How does a small protein grip a helical surface where greasy side chains lie interspersed with amides and charges? It has to cover the nonpolar patches without leaving buried polar groups short of partners. Here the surface belongs to protein FAM136A from Nannochloropsis gaditana, and the binder is an 84-residue minibinder. All structures and binding outcomes below come from computer modelling, with nothing measured.

The target sequence: MTDPQARLQAAVTTCMDKLDRAYIRKLSKNAYSCMAACHDHSSYTSQDVQQCVGACSTGLQEINALISNELQYFQNRLQRCQQSCEDEVRDTQAKAGGGKPDPSQQAKLQGIYDKCVGKCVDTHLPLVNAMEAKLAGECKKRL

The starting binder: MTLDELLEKARRGEKLSDEELREAFRLNRERRKAAARRTPEQRREQREIVQLLFEQVKRIAKEMPEPGWILIFMLAMAMIDAFA

Computed backbone of the complex, before any changes:
């Protein structure tokens, strides 16, 4: 792992890919099969067919909402952590007199920010695993 | 449409189509790539953009399950990219 952002991106990408391969594609296939069956009823009106089709995707809609909510919770946490890192840099700059930093001082401030962001990633990587487990359980309920 | 035009449409409370939202994600990724180093102002801008896109994705995910999943994936990548 080369840098903190790349480690976090890999973890989230893996989480999303696992949910997709293990659950979402199967839920999508089930929804399409359901929709196809709606068209087999010779007694249905056009409105009946559309109502039938609409009902086939409720599980997938619920899962999308749950995943979106978990991602928002996770994003809010990351955002707060990032903002705390920005505050640390601002406080350090103020203690040094608050003037425009020269290139050497700017490099030191960037180092402080990067170290702080690295800690943010370390703190939040385990939460990706918890999010995956929770969402996997919700997906299984609807298979 | 430009990214700023799409974002202004979203700020007015207008619904972005699936195609418009995909384009907004693509254009924002290009904006992020253009910056070799992000300033505090650029980080704030990205947090605001991601929040606007979150609202649009949540709406589409309720209405269109399959495009919604693809957009959720794009949103996840955008929020991580915006983090640093």
């Amino acid at each position: 792992m080369t840098d903190p952002q790349a480690r976090l991106q890999a973890a989230v990408t893996t989480c999303m890919d696992k949910l997709d391969r293990a659950y979402i594609r199967k839920l999508s296939k089930n929804a399409y099969s359901c929709m196809a069956a709606c068209h087999d009823h010779s007694s249905y009106t056009s409105q009946d067919v559309q109502q039938c089709v609409g009902a086939c995707s409720t599980g997938l809609q619920e899962i999308n909402a749950l995943i979106s909510n978990e991602l928002q919770y996770f994003q809010n946490r990351l955002q707060r952590c990032q903002q705390s890192c920005e505050d640390e840099v601002r406080d350090t700059q103020a203690k040094a007199g608050g003037g425009k930093p020269d290139p050497s001082q700017q490099a030191k401030l960037q180092g402080i920010y990067d170290k702080c962001v690295g800690k943010c990633v370390d703190t939040h990587l385990p939460l990706v695993n918890a999010m995956e487990a929770k969402l996997a359980g919700e997906c299984k309920k609807r298979l | 449409m430009t990214l700023d035009e799409l974002l202004e449409k979203a700020r007015r409370g207008e619904k972005l189509s699936d195609e418009e939202l995909r384009e907004a994600f693509r254009l924002n990724r290009e904006r992020r790539k253009a910056a070799a180093r992000r300033t505090p102002e650029q980080r704030r801008e990205q947090r605001e953009i991601v929040q606007l896109l979150f609202e649009q994705v949540k709406r589409i995910a309720k209405e269109m399950p399959e495009p919604g999943w693809i957009l959720i994936f794009m949103l996840a990548m955008a929020m991580i990219d915006a983090f640093a």

Every change is made to the binder. Each step is compared with the reference, the best design so far, and is carried forward only if it becomes the new reference.

What does W69V do to a helix 4 tryptophan that lies against target M16, D20, I24 and I67 and hydrogen bonds to D20? It is predicted to be tolerated. Valine keeps only I24, but binder I72 and F73 pick up target I67 and D20, which may compensate.

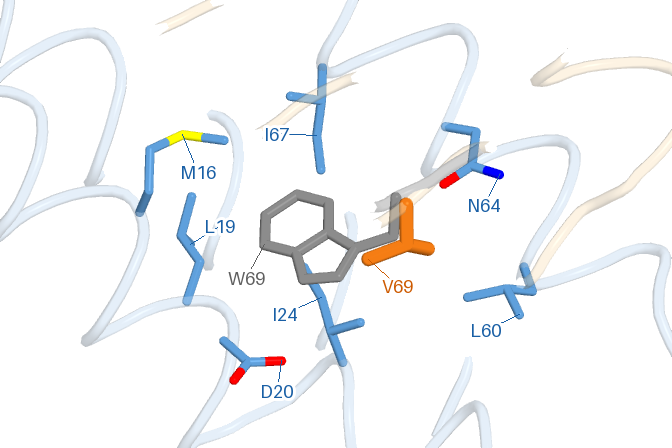
W69V near target M16, D20 and I24, with the old side chain gray, the new one orange and target residues blue. Only one of the repeated predictions is pictured each time, with dashes for its possible hydrogen bonds; the text follows the consensus of the predictions, so the two can differ.

What if W69R puts a positive charge in place of that same ring? Predicted affinity holds about level. Arginine touches target I24 and hydrogen bonds to S28. Despite its many contacts, the tryptophan appears replaceable.

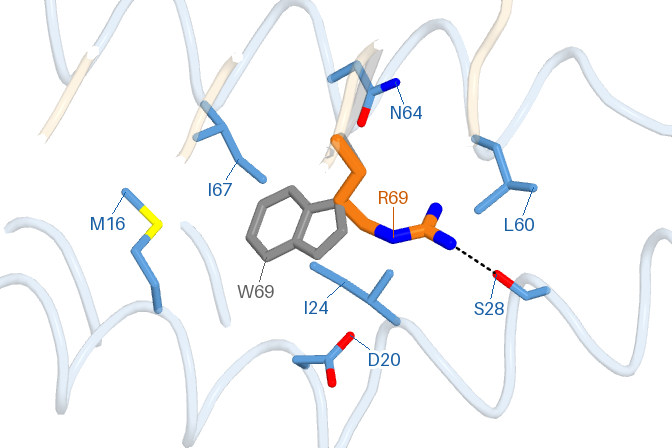
W69R beside target D20, I24 and S28.

How does V50A fare, trimming a helix 3 valine that rests on target Q75? It is expected to hurt. Alanine only grazes target Q75 and Q79, and binder M79 and F83 lose contacts with target F74 and L8. The valine's bulk probably helps seat this region.

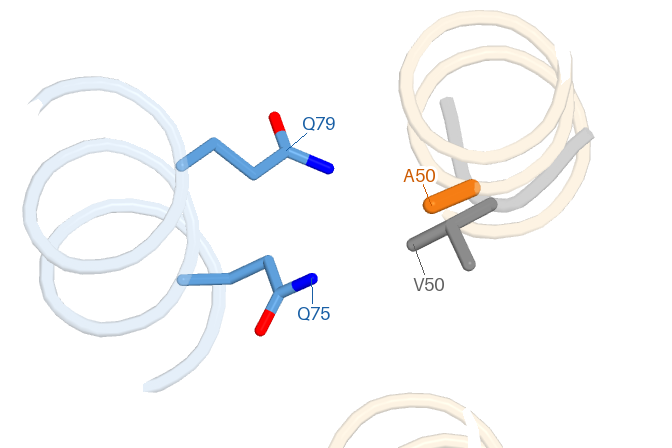
V50A with target Q75 and Q79.

On helix 4, E66 leans on target Y32 and hydrogen bonds to it, so what follows from E66M? Little difference in binding is predicted. Methionine spreads across target S28, A31, Y32 and L60, plausibly trading the hydrogen bond for wider packing.

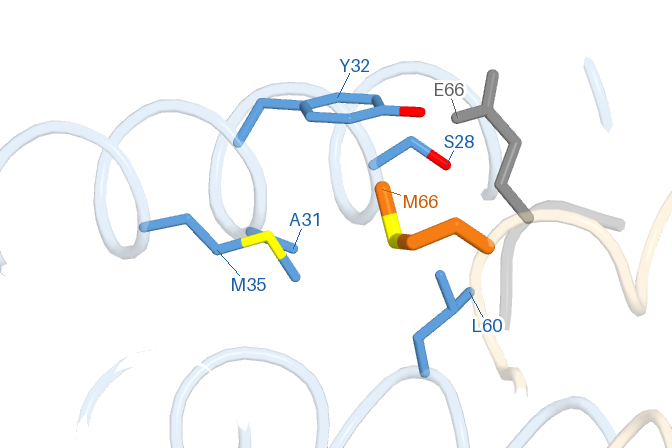
E66M among target S28, A31, Y32 and L60.

What happens when R37Y, F54W and F73L come together? Loop residue R37 skims target Q110, F54 on helix 3 covers L71, Q72 and Q75, and F73 on helix 4 touches M16. Predicted affinity falls sharply. Tyrosine meets target Q106 and Q110, leucine keeps M16, and tryptophan hydrogen bonds to Q72 but leaves Q75. Binder R47, V50 and Q51 also lose contacts. Helix 3 may be disturbed, though no single change can be blamed.

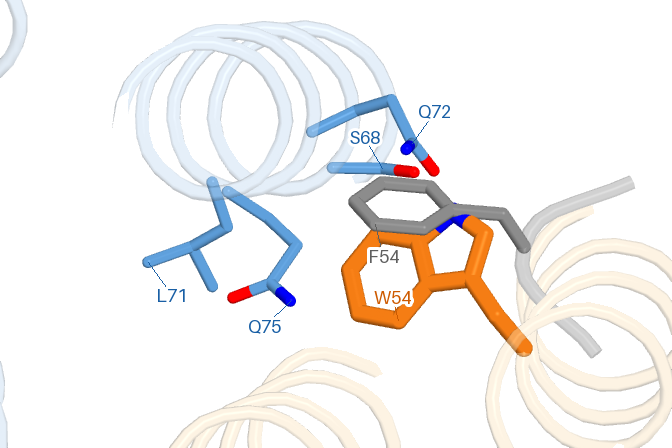
F54W near target L71, Q72 and Q75.

What about P65E, where a helix 4 proline nestles against target L60 and Q61 and its backbone hydrogen bonds to N64? This is predicted to be damaging. Glutamate gives up those contacts for target M35 and S57, and binder W69 loses its bond to target D20. The compact ring probably fits here better than a long, charged chain.

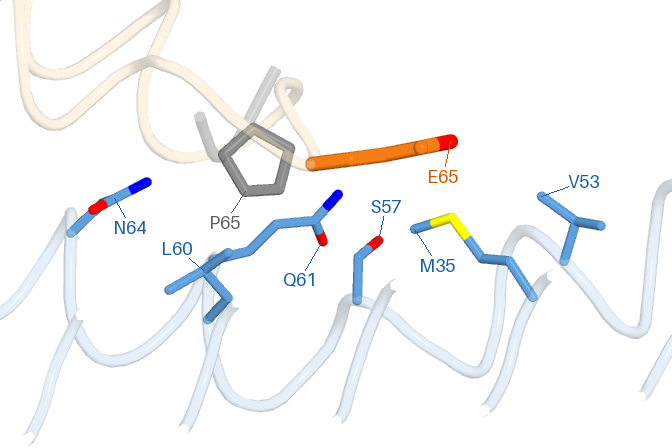
P65E with target M35, S57, L60, Q61 and N64.

How does E66H compare with the glutamate that bonds to target Y32? It is predicted to impair binding. Histidine hardly reaches Y32 and, unlike methionine, seems to offer no packing in return for the lost bond.

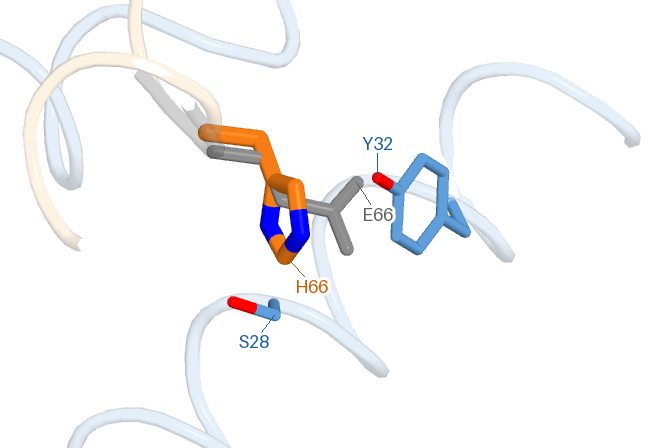
E66H next to target S28 and Y32.

What comes of F73R, replacing the ring that touches target M16? Predicted affinity rises, and this design becomes the reference. Arginine forms salt bridges with target D17 and D20, while binder M77 and D81 gain contacts with target Q9. The likely reason is that a positive side chain complements two acids that phenylalanine cannot pair with.

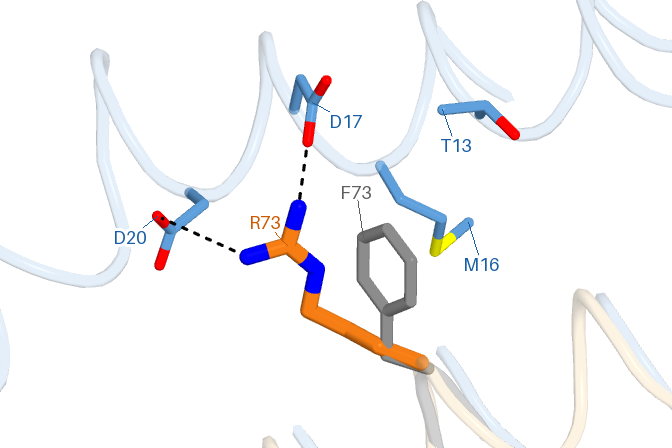
F73R beside target M16, D17 and D20.

Near the binder's tail, F83 sits among target L8, L78, Q82, V117 and C120, with a backbone bond to Q5; what does F83L do? The substitution is predicted to be neutral. Leucine retains target L78 and Q82, touches Q5 and makes a backbone bond to Y113. A smaller hydrophobe apparently suffices.

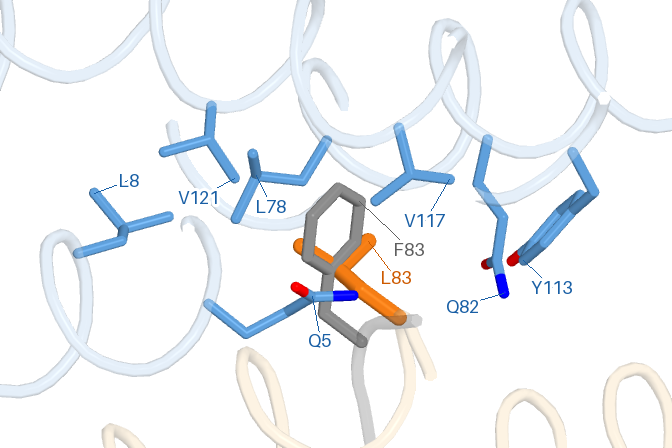
F83L among target Q5, L8, L78, Q82 and Y113.

What is the effect of I80L, at a helix 4 position that contacts target L8, Q9 and V12 and bonds to Q5 through its backbone? Predicted affinity barely moves. Leucine preserves all of these contacts, suggesting that the exact branching matters little.

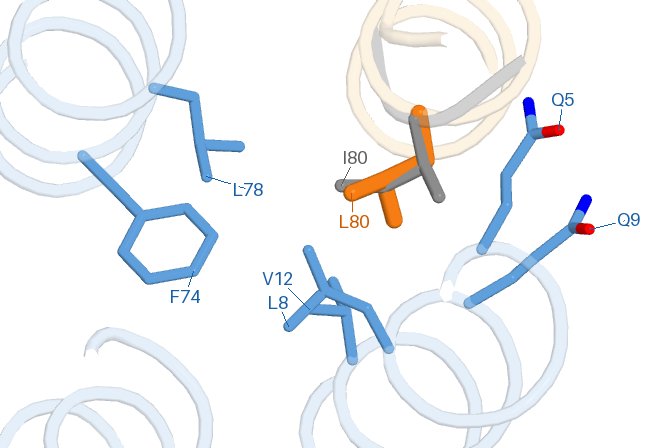
I80L against target Q5, L8, Q9 and V12.

And I80N, which puts an amide against that same patch? It is predicted to be severely damaging. Asparagine merely brushes target Q9, the binder shifts, and binder R43, R47 and K62 lose hydrogen bonds. Taken with the leucine result, this suggests that a nonpolar side chain at 80 anchors the pose.

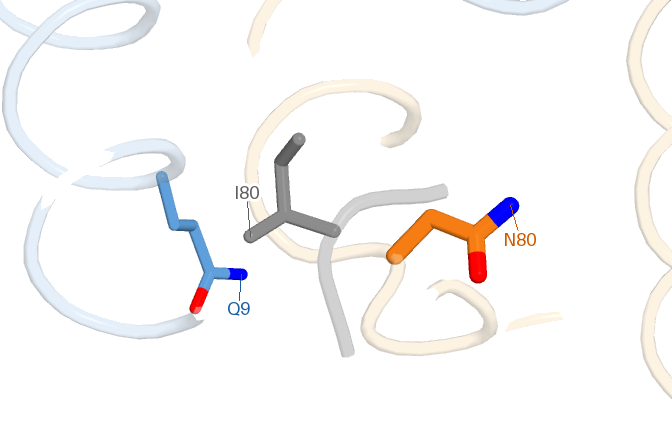
I80N near target Q9, with the old binder overlaid on the new pose.

Where does R73P lead, given the arginine's salt bridges to target D17 and D20? Predicted affinity falls. Proline makes no lasting target contact, and binder W69 slips off target M16. Losing the charge pairs probably matters, and proline may also strain the helix.

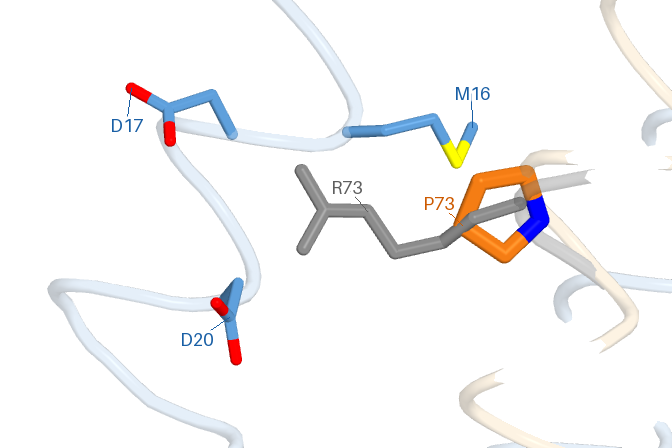
R73P with target M16, D17 and D20.

How do F54I, E66P and W69R act in combination? In the reference, F54 covers target L71, Q72 and Q75, E66 touches Y32 and bonds to S28, and W69 spans M16, D20, I24 and I67. The set is expected to hurt badly. The pose moves, leaving isoleucine scarcely on target Q75, proline on L60 and arginine without a stable partner. W69R alone is tolerated in the starting design, so suspicion falls on the other changes or the combination.

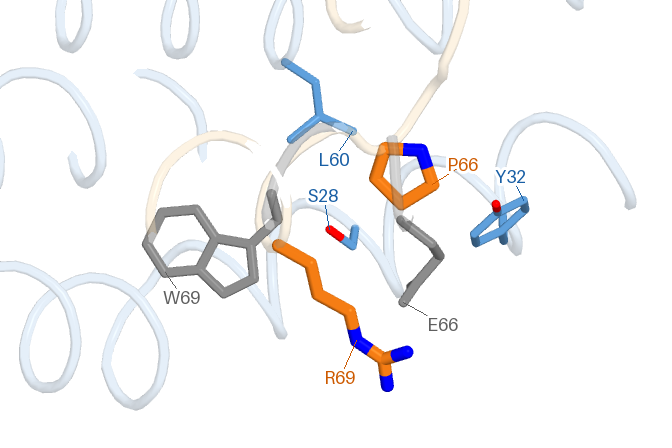
W69R and E66P near target S28, Y32 and L60, with the old binder overlaid on the new pose.

What does the uncharged P65Q do in place of the proline at target L60, Q61 and N64? It is predicted to impair binding. Glutamine turns to target S57, hydrogen bonding there, and binder A61 loses its backbone bond to target N64. With glutamate also unfavorable, the loss of proline's shape is a likelier cause than charge.

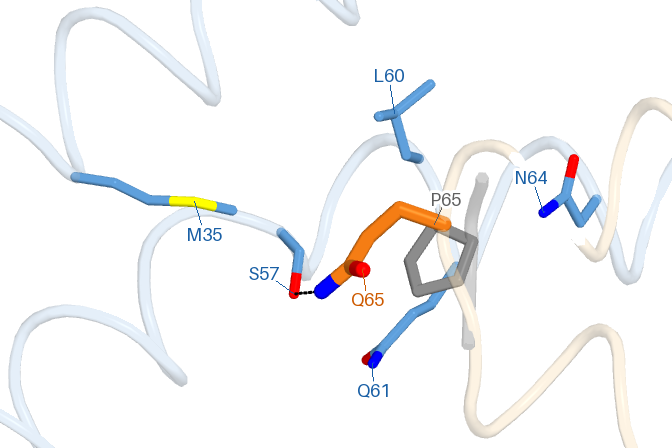
P65Q with target S57, L60, Q61 and N64.

What results from R38Q, V50I and M77E together? Loop residue R38 has no consistent target contact, V50 now only grazes target Q75, and M77 on helix 4 rests on Q9. The trio is predicted to be advantageous and becomes the reference. Glutamine stays clear of the target, isoleucine settles onto Q75, and E77 makes a backbone hydrogen bond with Q9. Fuller packing at 50 would fit the alanine result, but the credit cannot be divided.

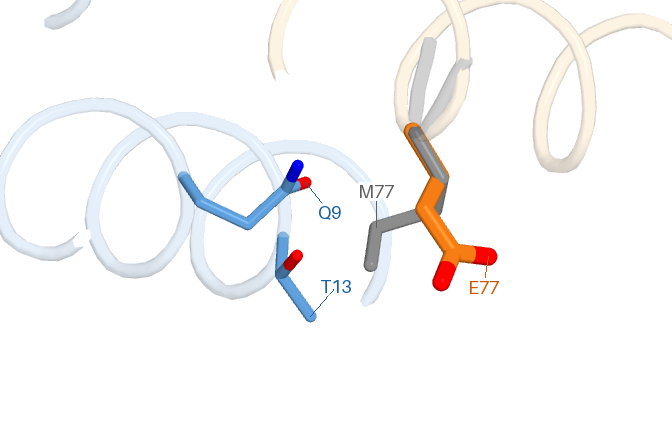
M77E beside target Q9 and T13.

How do R37F, Q51T and A76V fare as a group? R37 touches target Q110 and now forms a salt bridge with D114, Q51 on helix 3 hydrogen bonds to Q72, and A76 on helix 4 meets M16 and L71. They are expected to hurt. Phenylalanine keeps only target Q110, threonine just skims Q79, and valine adds V12. The lost polar pairings may outweigh the added packing, though none of the changes is tested alone.

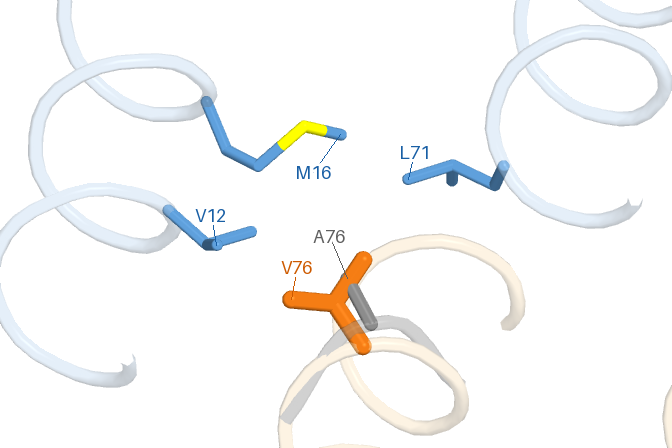
A76V among target V12, M16 and L71.

What does A84V do to the terminal alanine, whose backbone bonds to target Y113? It is predicted to be tolerated, with no real gain. Valine touches target Q5, while the backbone bond of binder F83 switches from target Q5 to Q82. The tail seems able to rearrange at little cost.

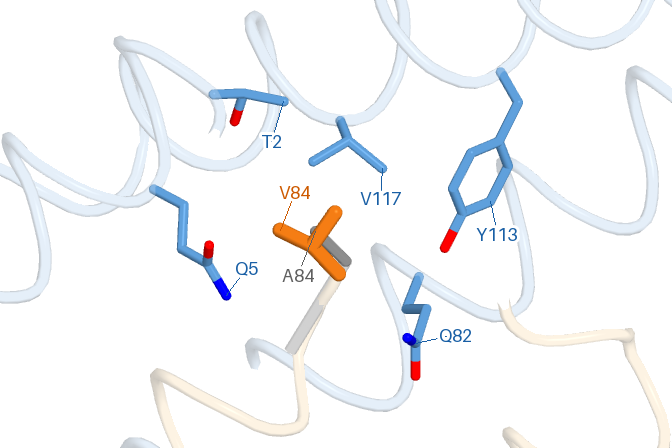
A84V near target Q5, Q82 and Y113.

The best design carries R38Q, V50I, F73R and M77E. Its interface is modelled with confidence, and its predicted binding is far better than that of the starting binder.

Its sequence: MTLDELLEKARRGEKLSDEELREAFRLNRERRKAAARQTPEQRREQREIIQLLFEQVKRIAKEMPEPGWILIRMLAEAMIDAFA

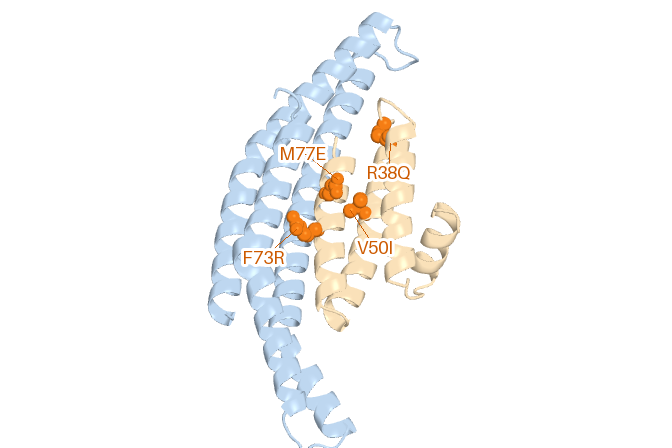
The final complex, with the target pale blue, the binder pale orange and side chains that differ from the start as orange spheres.

For this target, the predictions favor a binder with isoleucine or leucine at 80 against target L8 and V12, arginine at 73 facing target D17 and D20, and proline at 65 beside target L60 and Q61. Position 50 appears to need at least valine's bulk against target Q75, and 66 either glutamate or methionine at target Y32. Binder F54 over target L71 is best retained, although its replacements appear only in combinations. Binder R43 and R47 pair with target E86 in both the starting and final models, but are untested. Positions 69, 83 and 84 allow some latitude. The predictions argue against asparagine at 80, proline at 73, glutamate or glutamine at 65, histidine at 66 and alanine at 50.